How does a small protein grip a site where greasy side chains lie among charged ones? It has to cover the former without stranding or repelling the latter. That is the problem posed by phasin, a polyhydroxyalkanoate synthesis regulator from the Terrabacteria group, and our candidate is an 88-residue, three-helix minibinder.

Target sequence: MTTEEKSGREGRGAFYEISRKVLLAAIGAAVVAQDEIEGFVNRLVERGEMAEKDARKLVQEVLDRREKLEKERRASREQARAGAVATRADVEALSARIAELNKKIEELKKEKGV

Starting binder: LSKLESQLETVRSNLEDLLEVFGDDDDDDPEGRAFYLAIAIAYHAMKKALPLFRRFAGAEDPEEQRELIREMERGIDVIHDIFEVLIQ

Folding the sequences together gives this model.
């Protein structure tokens, strides 16, 4: 195993894993459209960060996951709607989640010198 | 309430600040580029979440309110999951 291969494996492995997790999370929330996913991945290919074969595989995996989650969400939403009511607790939970998120982002900004 | 809106605006502003810092800094660092991608997606999710909050704040129909909360939760989940990855 060469130094380039070892370094490439650590860097590429972490990079690929992070990109995969981020894209799958975005699809899980249905906040990123298919063309946006393809755009992100194509930029990685253009910059030489990812082989085109790996990019195509990743896009397909993400789109397959999206379809699955959309079906699951549709079934879950149908059941939840039968009794769904917005509550004060829902708003407070969201606010607490956002406050925690803000803390993490501010820590990251501090770490990066912003 | 206005507190929630302020918190959302703070998230958007902080993410925008991060994008400005990372946009040109990481040409030769694969981890830096993955980091930029993650922040860009998080910012995109936040941009979609802010209009939902404004609709929620103005909505009177409980079913519409619940739908908007769920959509906002999905957006926040994306950002949360991204930052779980970034902090690891």
């Amino acid at each position: 195993m060469t130094t380039e291969e070892k370094s490439g494996r650590e860097g590429r492995g972490a990079f690929y894993e992070i990109s995969r997790k981020v894209l799958l999370a975005a699809i899980g929330a249905a906040v990123v459209a298919q063309d946006e996913i393809e755009g992100f991945v194509n930029r990685l290919v253009e910059r030489g960060e990812m082989a085109e074969k790996d990019a195509r595989k990743l896009v397909q995996e993400v789109l397959d996951r999206r379809e699955k989650l959309e079906k699951e969400r549709r079934a879950s939403r149908e059941q939840a709607r039968a009794g769904a009511v917005a509550t004060r607790a829902d708003v407070e939970a969201l606010s607490a989640r956002i406050a925690e998120l803000n803390k993490k982002i501010e820590e990251l900004k501090k770490e990066k010198g912003v | 309430l206005s507190k929630l809106e302020s918190q959302l605006e703070t998230v958007r502003s902080n993410l925008e600040d991060l994008l400005e810092v990372f946009g040109d800094d990481d040409d030769d660092d694969p981890e830096g580029r993955a980091f930029y991608l993650a922040i860009a997606i998080a910012y995109h999710a936040m941009k979609k979440a802010l209009p939902l909050f404004r609709r929620f704040a103005g909505a009177e129909d409980p079913e519409e309110q619940r739908e908007l909360i769920r959509e906002m939760e999905r957006g926040i989940d994306v950002i949360h999951d991204i930052f779980e990855v970034l902090i690891q």

Every structure and binding outcome here is a computer prediction, not a measurement. Each trial alters the parent sequence, the best design so far, and only an improvement replaces it. Substituted residues are the binder's, and the residues they contact are the target's.

## Trial 1: L15S, D26N, L86I

Problem: L15 rests against I105, while D26 and L86 have no steady partners. Would L15S, D26N and L86I give a firmer hold?

Solution: No, the predicted hold is weaker. The model cannot place this variant reliably. Serine may cover I105 poorly, though the other substitutions could contribute.

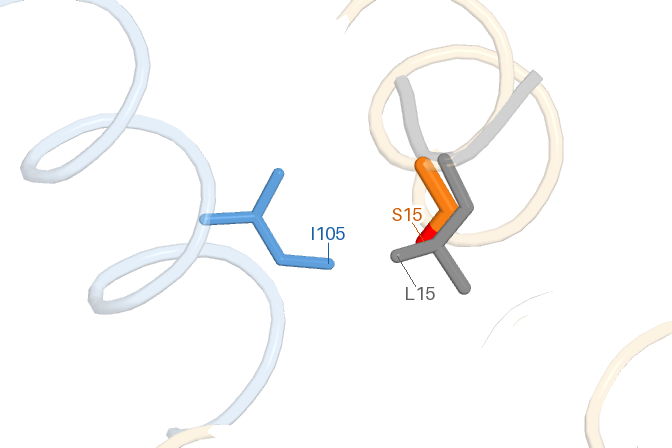
L15S beside target I105, with the old side chain gray, the new one orange and target residues blue. Dashes in these pictures mark polar contacts in a single prediction; the text goes by what most predictions agree on, which may be fewer bonds.

## Trial 2: H80L, E84F

Problem: H80 hydrogen-bonds to R97 and K104, and E84 forms a salt bridge with K104. What should we expect from H80L and E84F?

Solution: Binding is likely comparable to the parent's. Neither new side chain can make those bonds, but with the pose uncertain, the tie goes unexplained.

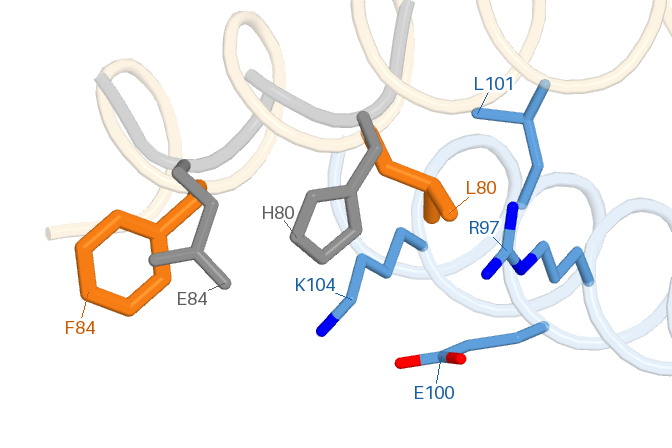
H80L and E84F with target R97, E100, L101 and K104.

## Trial 3: N14V, F22E, I39V

Problem: N14 touches I105 and hydrogen-bonds to K109, F22 leans on K112, and I39 has no regular contact. How do N14V, F22E and I39V affect recognition?

Solution: Predicted recognition suffers. No trustworthy pose emerges. Losing the hydrogen bond at 14 or the nonpolar surface at 22 could be responsible.

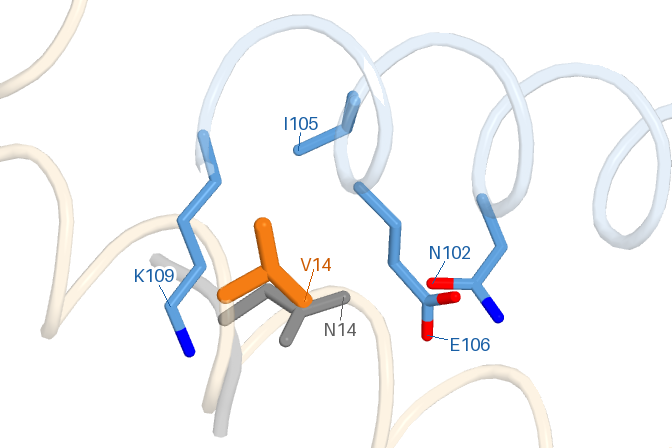
N14V with target N102, I105, E106 and K109.

## Trial 4: D26N, L37K, A38K

Problem: L37 meets S19 and F40, A38 meets V22, and D26 has no lasting partner. Do D26N, L37K and A38K make a stronger or weaker candidate?

Solution: Weaker, the model suggests. The docking is unresolved, but two lysines on a largely hydrophobic patch would plausibly be costly, since burying a charge strips away its water.

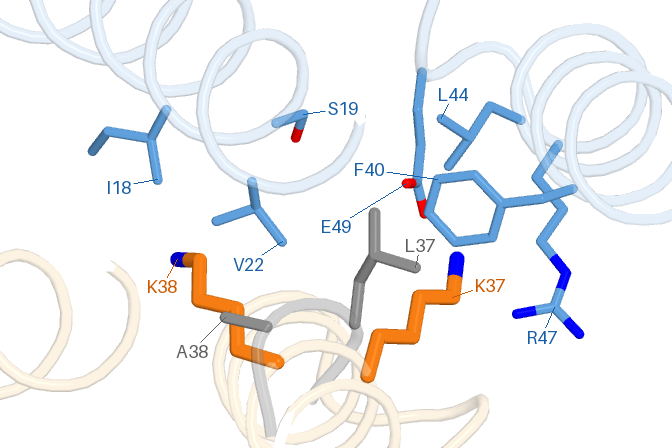
L37K and A38K near target S19, V22 and F40.

## Trial 5: V11A, V21A, A45E

Problem: V11 lies against N102 and shares a backbone hydrogen bond with it, V21 touches V114, and A45 grazes V31. Would V11A, V21A and A45E beat the parent sequence?

Solution: Yes, by prediction, and all three carry forward. A11 keeps the hydrogen bond, A21 still reaches V114, and E45 brushes A26 and V32. Elsewhere, binder Y36 gains a hydrogen bond to R47. Smaller side chains may let the first helix settle better, but no substitution is isolated.

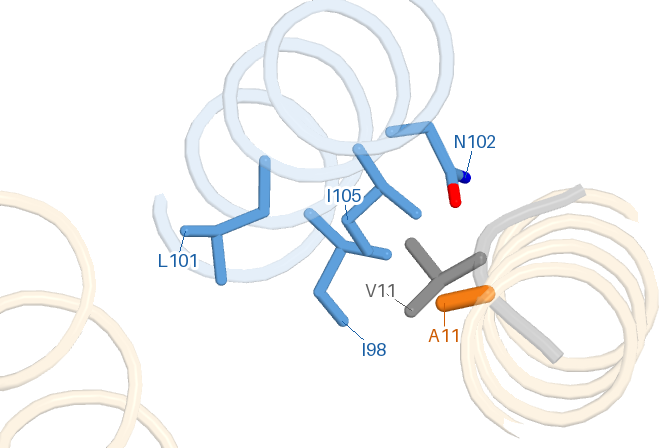
V11A with target I98, L101, N102 and I105.

## Trial 6: E45N, R66K

Problem: E45 skims A26 and V32, while R66 touches A84 and hydrogen-bonds to the backbone of A80 and G83. With E45N and R66K, does binding drop?

Solution: No, it is predicted to stay level. N45 grazes E36, and K66 keeps only the A84 contact, suggesting those hydrogen bonds are dispensable.

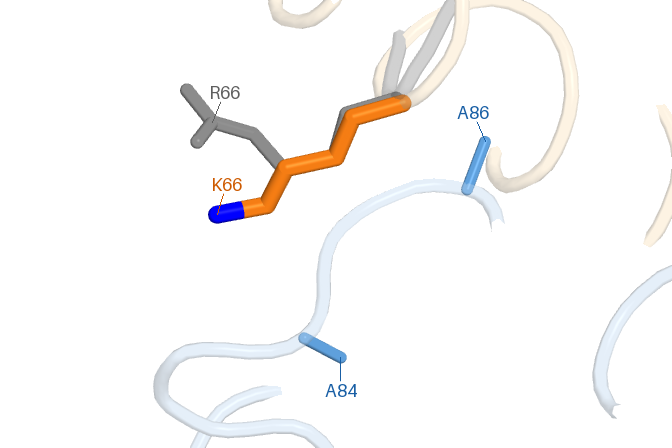
R66K near target A84 and A86, with the old binder laid onto the new pose.

## Trial 7: F35L, E67Q, F83P

Problem: F35 contacts L108 and K112, E67 touches R77, and F83 covers K104, I105 and L108. Would F35L, E67Q and F83P tighten the grip?

Solution: No, the computed grip loosens. The binder finds no dependable position. Proline is a natural suspect, since it removes the ring and disrupts helical hydrogen bonding.

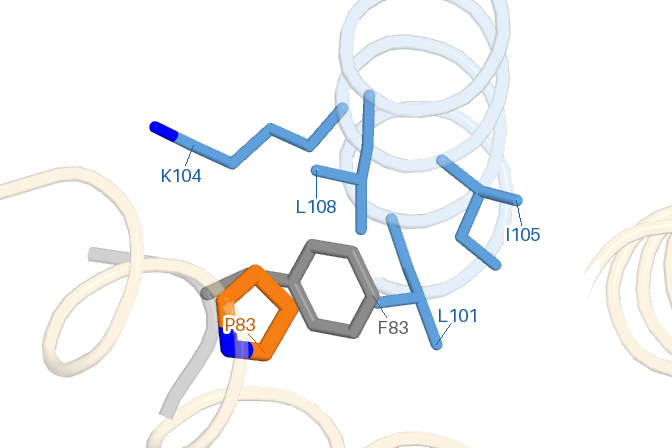
F83P with target L101, K104, I105 and L108.

## Trial 8: D26G, L37F, E73I

Problem: D26 lacks a steady contact, L37 touches S19, F40 and L44, and E73 sits near the similarly charged D90. What is the forecast for D26G, L37F and E73I?

Solution: Binding likely matches the parent's. G26 stays unengaged, F37 meets V22 and F40, and I73 reaches L94. Binder Y36 loses its bond to R47, so gains and losses may cancel.

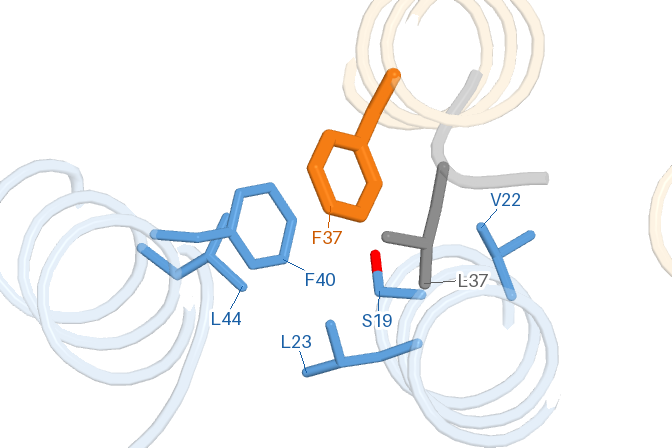
L37F with target S19, V22, L23, F40 and L44.

## Trial 9: A11F, L18E, F83Y

Problem: A11 shares a backbone hydrogen bond with N102, L18 lies on L108 and K109, and F83 spans K104, I105 and L108. What do A11F, L18E and F83Y do to recognition?

Solution: It suffers badly in the prediction. Without a credible pose, we can only infer that bulk at 11, charge at 18 or a hydroxyl at 83 disturbs the fit against this helix.

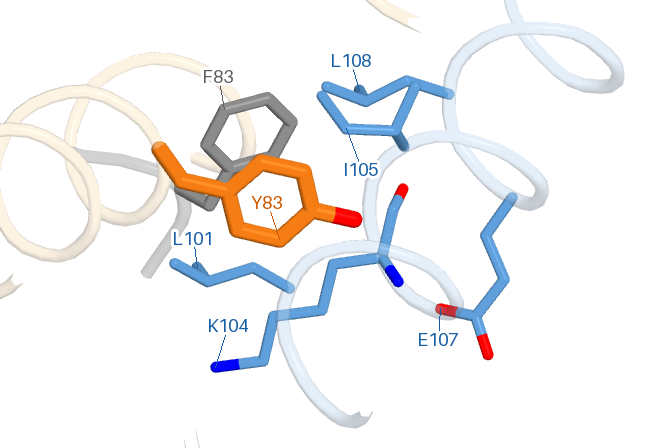
F83Y with target L101, K104, I105 and L108.

## Trial 10: R33N, Q65F

Problem: R33 touches F15 and hydrogen-bonds to the G48 backbone, while Q65 just reaches A86. Is the R33N, Q65F variant stronger or weaker?

Solution: Its predicted binding is weaker. Its placement is uncertain, and the old contacts do not reveal which substitution is responsible.

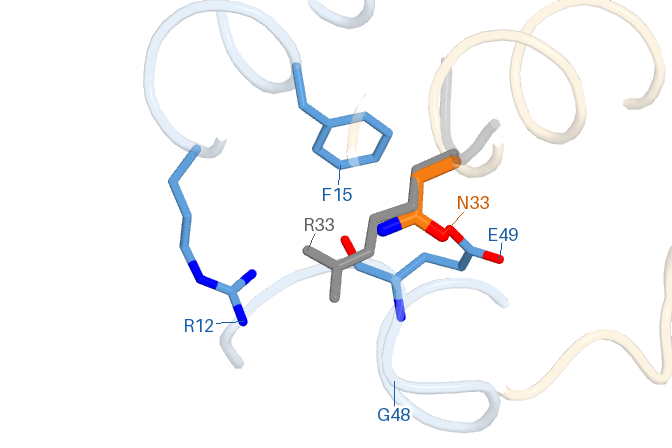
R33N near target F15, G48 and E49, with the variant laid onto the earlier design's pose.

## Trial 11: E73N, D77S

Problem: E73 lies near the negative D90, and D77 forms a salt bridge with R97. If built, would the E73N, D77S variant outbind the parent sequence?

Solution: Probably not; they are predicted to be even. Both N73 and S77 hydrogen-bond to R97, which, with one repulsion gone, may offset the lost bridge.

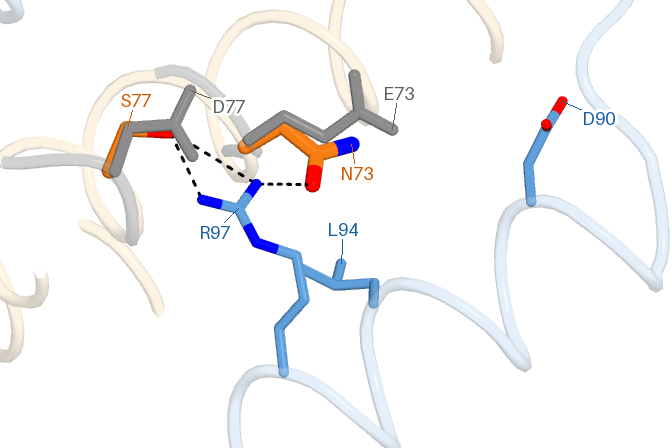
E73N and D77S with target D90, L94 and R97.

## Trial 12: A11F, L15Y, F83I

Problem: A11 has its backbone bond with N102, L15 touches I105, and F83 contacts K104, I105 and L108. Introduce A11F, L15Y and F83I: does binding fall?

Solution: Yes, it is predicted to fall. The model settles on no clear arrangement. Two new rings may crowd the first helix's contact face, and isoleucine may not fill the space phenylalanine leaves.

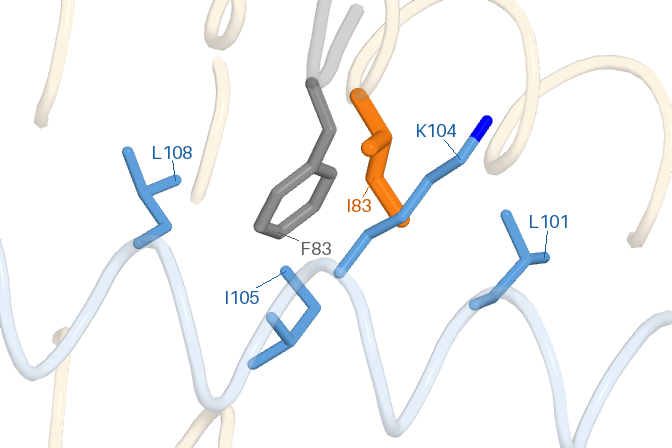
F83I with target L101, K104, I105 and L108.

## Trial 13: N14D, E63K

Problem: N14 touches I105 and hydrogen-bonds to K109, while E63 forms a salt bridge with R81. Would N14D and E63K hold the target more firmly?

Solution: No, the modelled hold is much as before. D14 forms a salt bridge with K109 while K63 loses its partner, plausibly an even trade.

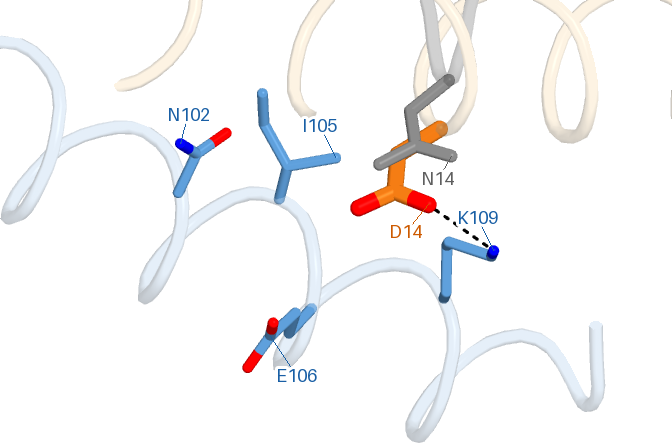
N14D with target N102, I105, E106 and K109.

## Trial 14: R33A, E45Q, I79S

Problem: R33 contacts F15 and the G48 backbone, E45 brushes A26 and V32, and I79 touches L101. How should R33A, E45Q and I79S compare with the parent sequence?

Solution: Expected binding is comparable. A33 retains F15, Q45 meets V31, and S79 still touches L101. Arginine seems optional here, so its loss alone is unlikely to explain trial 10.

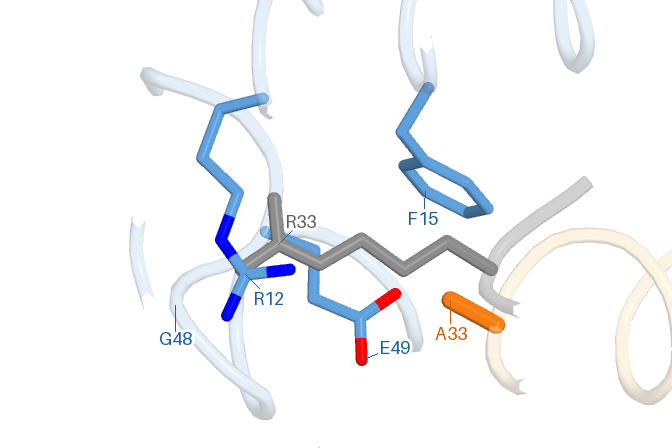
R33A with target R12, F15, G48 and E49.

## Trial 15: D17Y, I82K

Problem: D17 forms a salt bridge with K109, and I82 rests on V22. How do D17Y and I82K change recognition?

Solution: Computed recognition worsens. The pose is unreliable, but removing a charge pair and putting lysine beside a hydrophobic valine are both plausible costs.

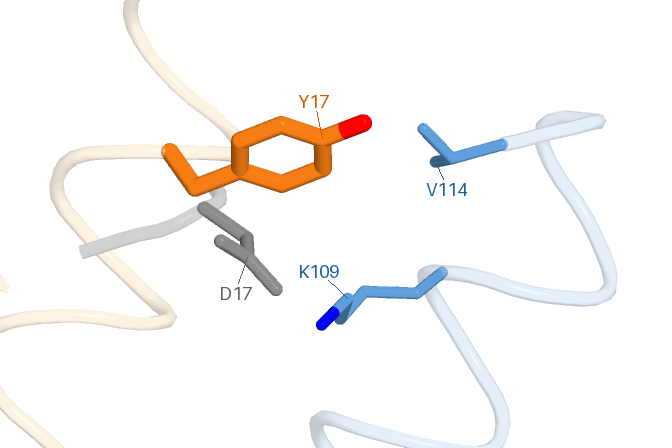
D17Y with target K109 and V114.

## Trial 16: A34L, H44R

Problem: A34 touches F15 and I18, while H44 now makes only glancing contact with E36. Do A34L and H44R yield a stronger or weaker candidate?

Solution: Stronger, the model suggests, and both join the parent sequence. L34 keeps the old contacts and adds S19, V22 and F40, while R44 forms a salt bridge with E36. Fuller hydrophobic packing and the new charge pair could each help.

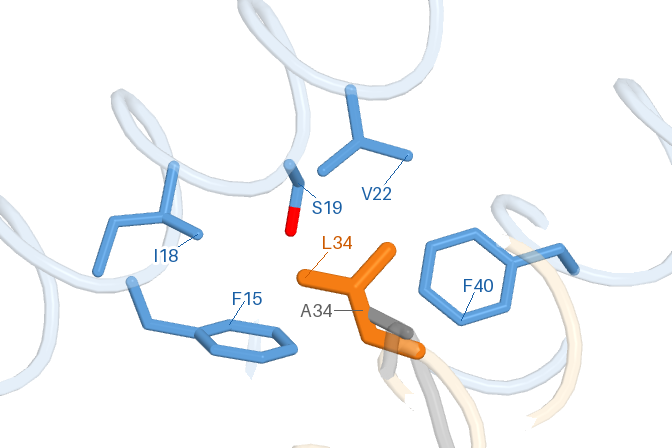
A34L with target F15, I18, S19, V22 and F40, the old binder laid onto the new pose.

## Trial 17: F22L, P62K

Problem: F22 contacts K112 and V114, and P62 touches V85. Would a variant with F22L and P62K beat the parent sequence?

Solution: Probably not; the prediction is a draw. L22 keeps K112, and K62 has no stable partner. These peripheral contacts with V114 and V85 seem to matter little.

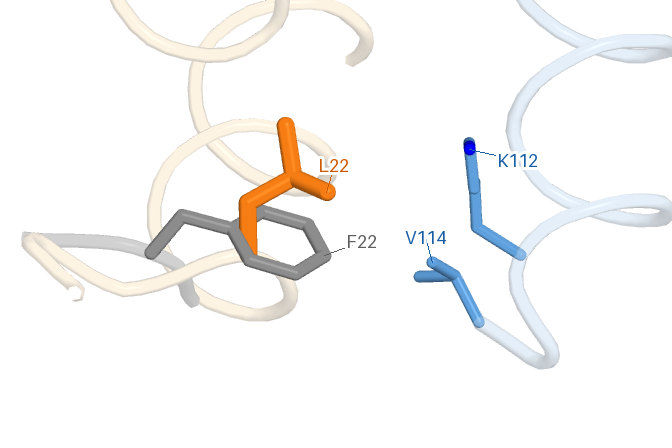
F22L with target K112 and V114.

## Trial 18: L37F, R74E

Problem: L37 touches F40, and R74 sits close to two other positive charges, R73 and R77. With L37F and R74E, does binding drop?

Solution: No, it is predicted to rise sharply, and both are kept. F37 contacts L23 and F40, while E74 forms salt bridges with both arginines. Turning repulsion into attraction is the likelier driver, since L37F accompanied no gain in trial 8, though its neighbours differed there.

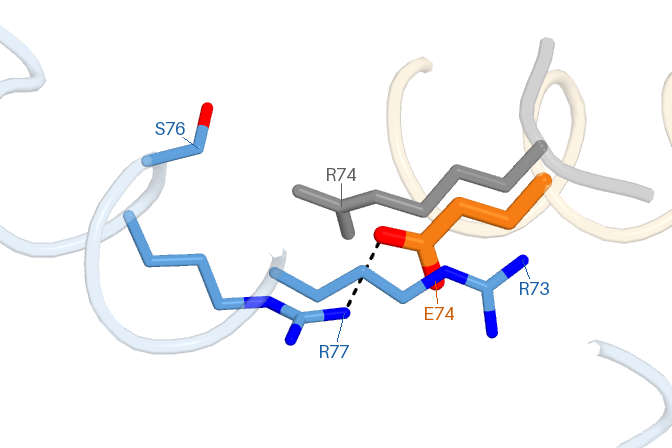
R74E with target R73, S76 and R77.

## Trial 19: R33Y, E84D

Problem: R33 now lies against the positive R47 and forms a salt bridge with E49, while E84 pairs with K104. Would R33Y and E84D make the hold firmer?

Solution: No, the predicted hold is far weaker. D84 keeps its bridge, but Y33 shifts to F40, R43 and L44, and binder E45 loses its contacts with V31. The ring may displace the second helix, though the shorter acid could also contribute.

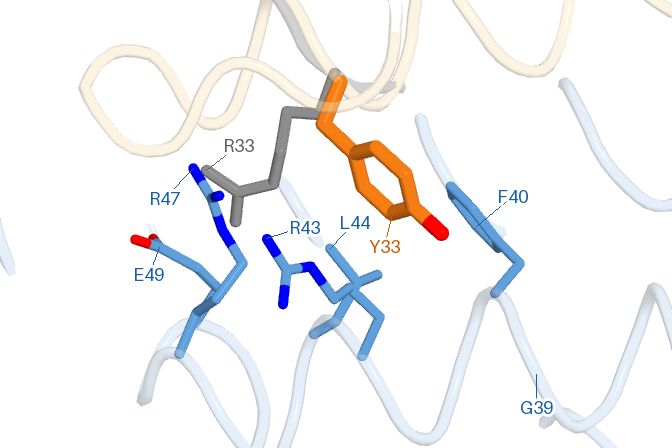
R33Y with target F40, R43, L44, R47 and E49.

## What the target wants

The best design comes from trial 18 and carries V11A, V21A, A34L, L37F, H44R, A45E and R74E. Its modelled interface is confident, and its predicted binding far exceeds the starting binder's.

Final binder: LSKLESQLETARSNLEDLLEAFGDDDDDDPEGRLFYFAIAIAYREMKKALPLFRRFAGAEDPEEQRELIREMEEGIDVIHDIFEVLIQ

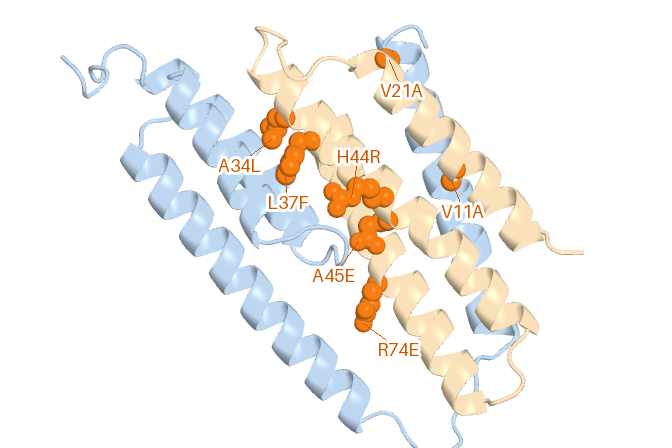
The final complex, target pale blue and binder pale orange, with side chains that differ from the start as orange spheres.

The predictions favor hydrophobic coverage of two patches. Binder L34 and F37 cover target I18, V22, L23 and F40, while binder L15, L18 and F83 line target L101, I105 and L108. A small side chain seems to suit position 11.

Around these patches, they favor complementary charges: an acid at binder position 74 for target R73 and R77, and arginine at 44 for target E36. Binder D17 and a polar residue at 14 suit target K109. Binder positions 62, 66 and 73 look more forgiving.

The predictions argue against charges at binder positions 18, 37, 38 and 82, rings at 11 and 33, and replacing F83. Because every substitution came with others, these are inferences about individual positions, and real binding remains untested.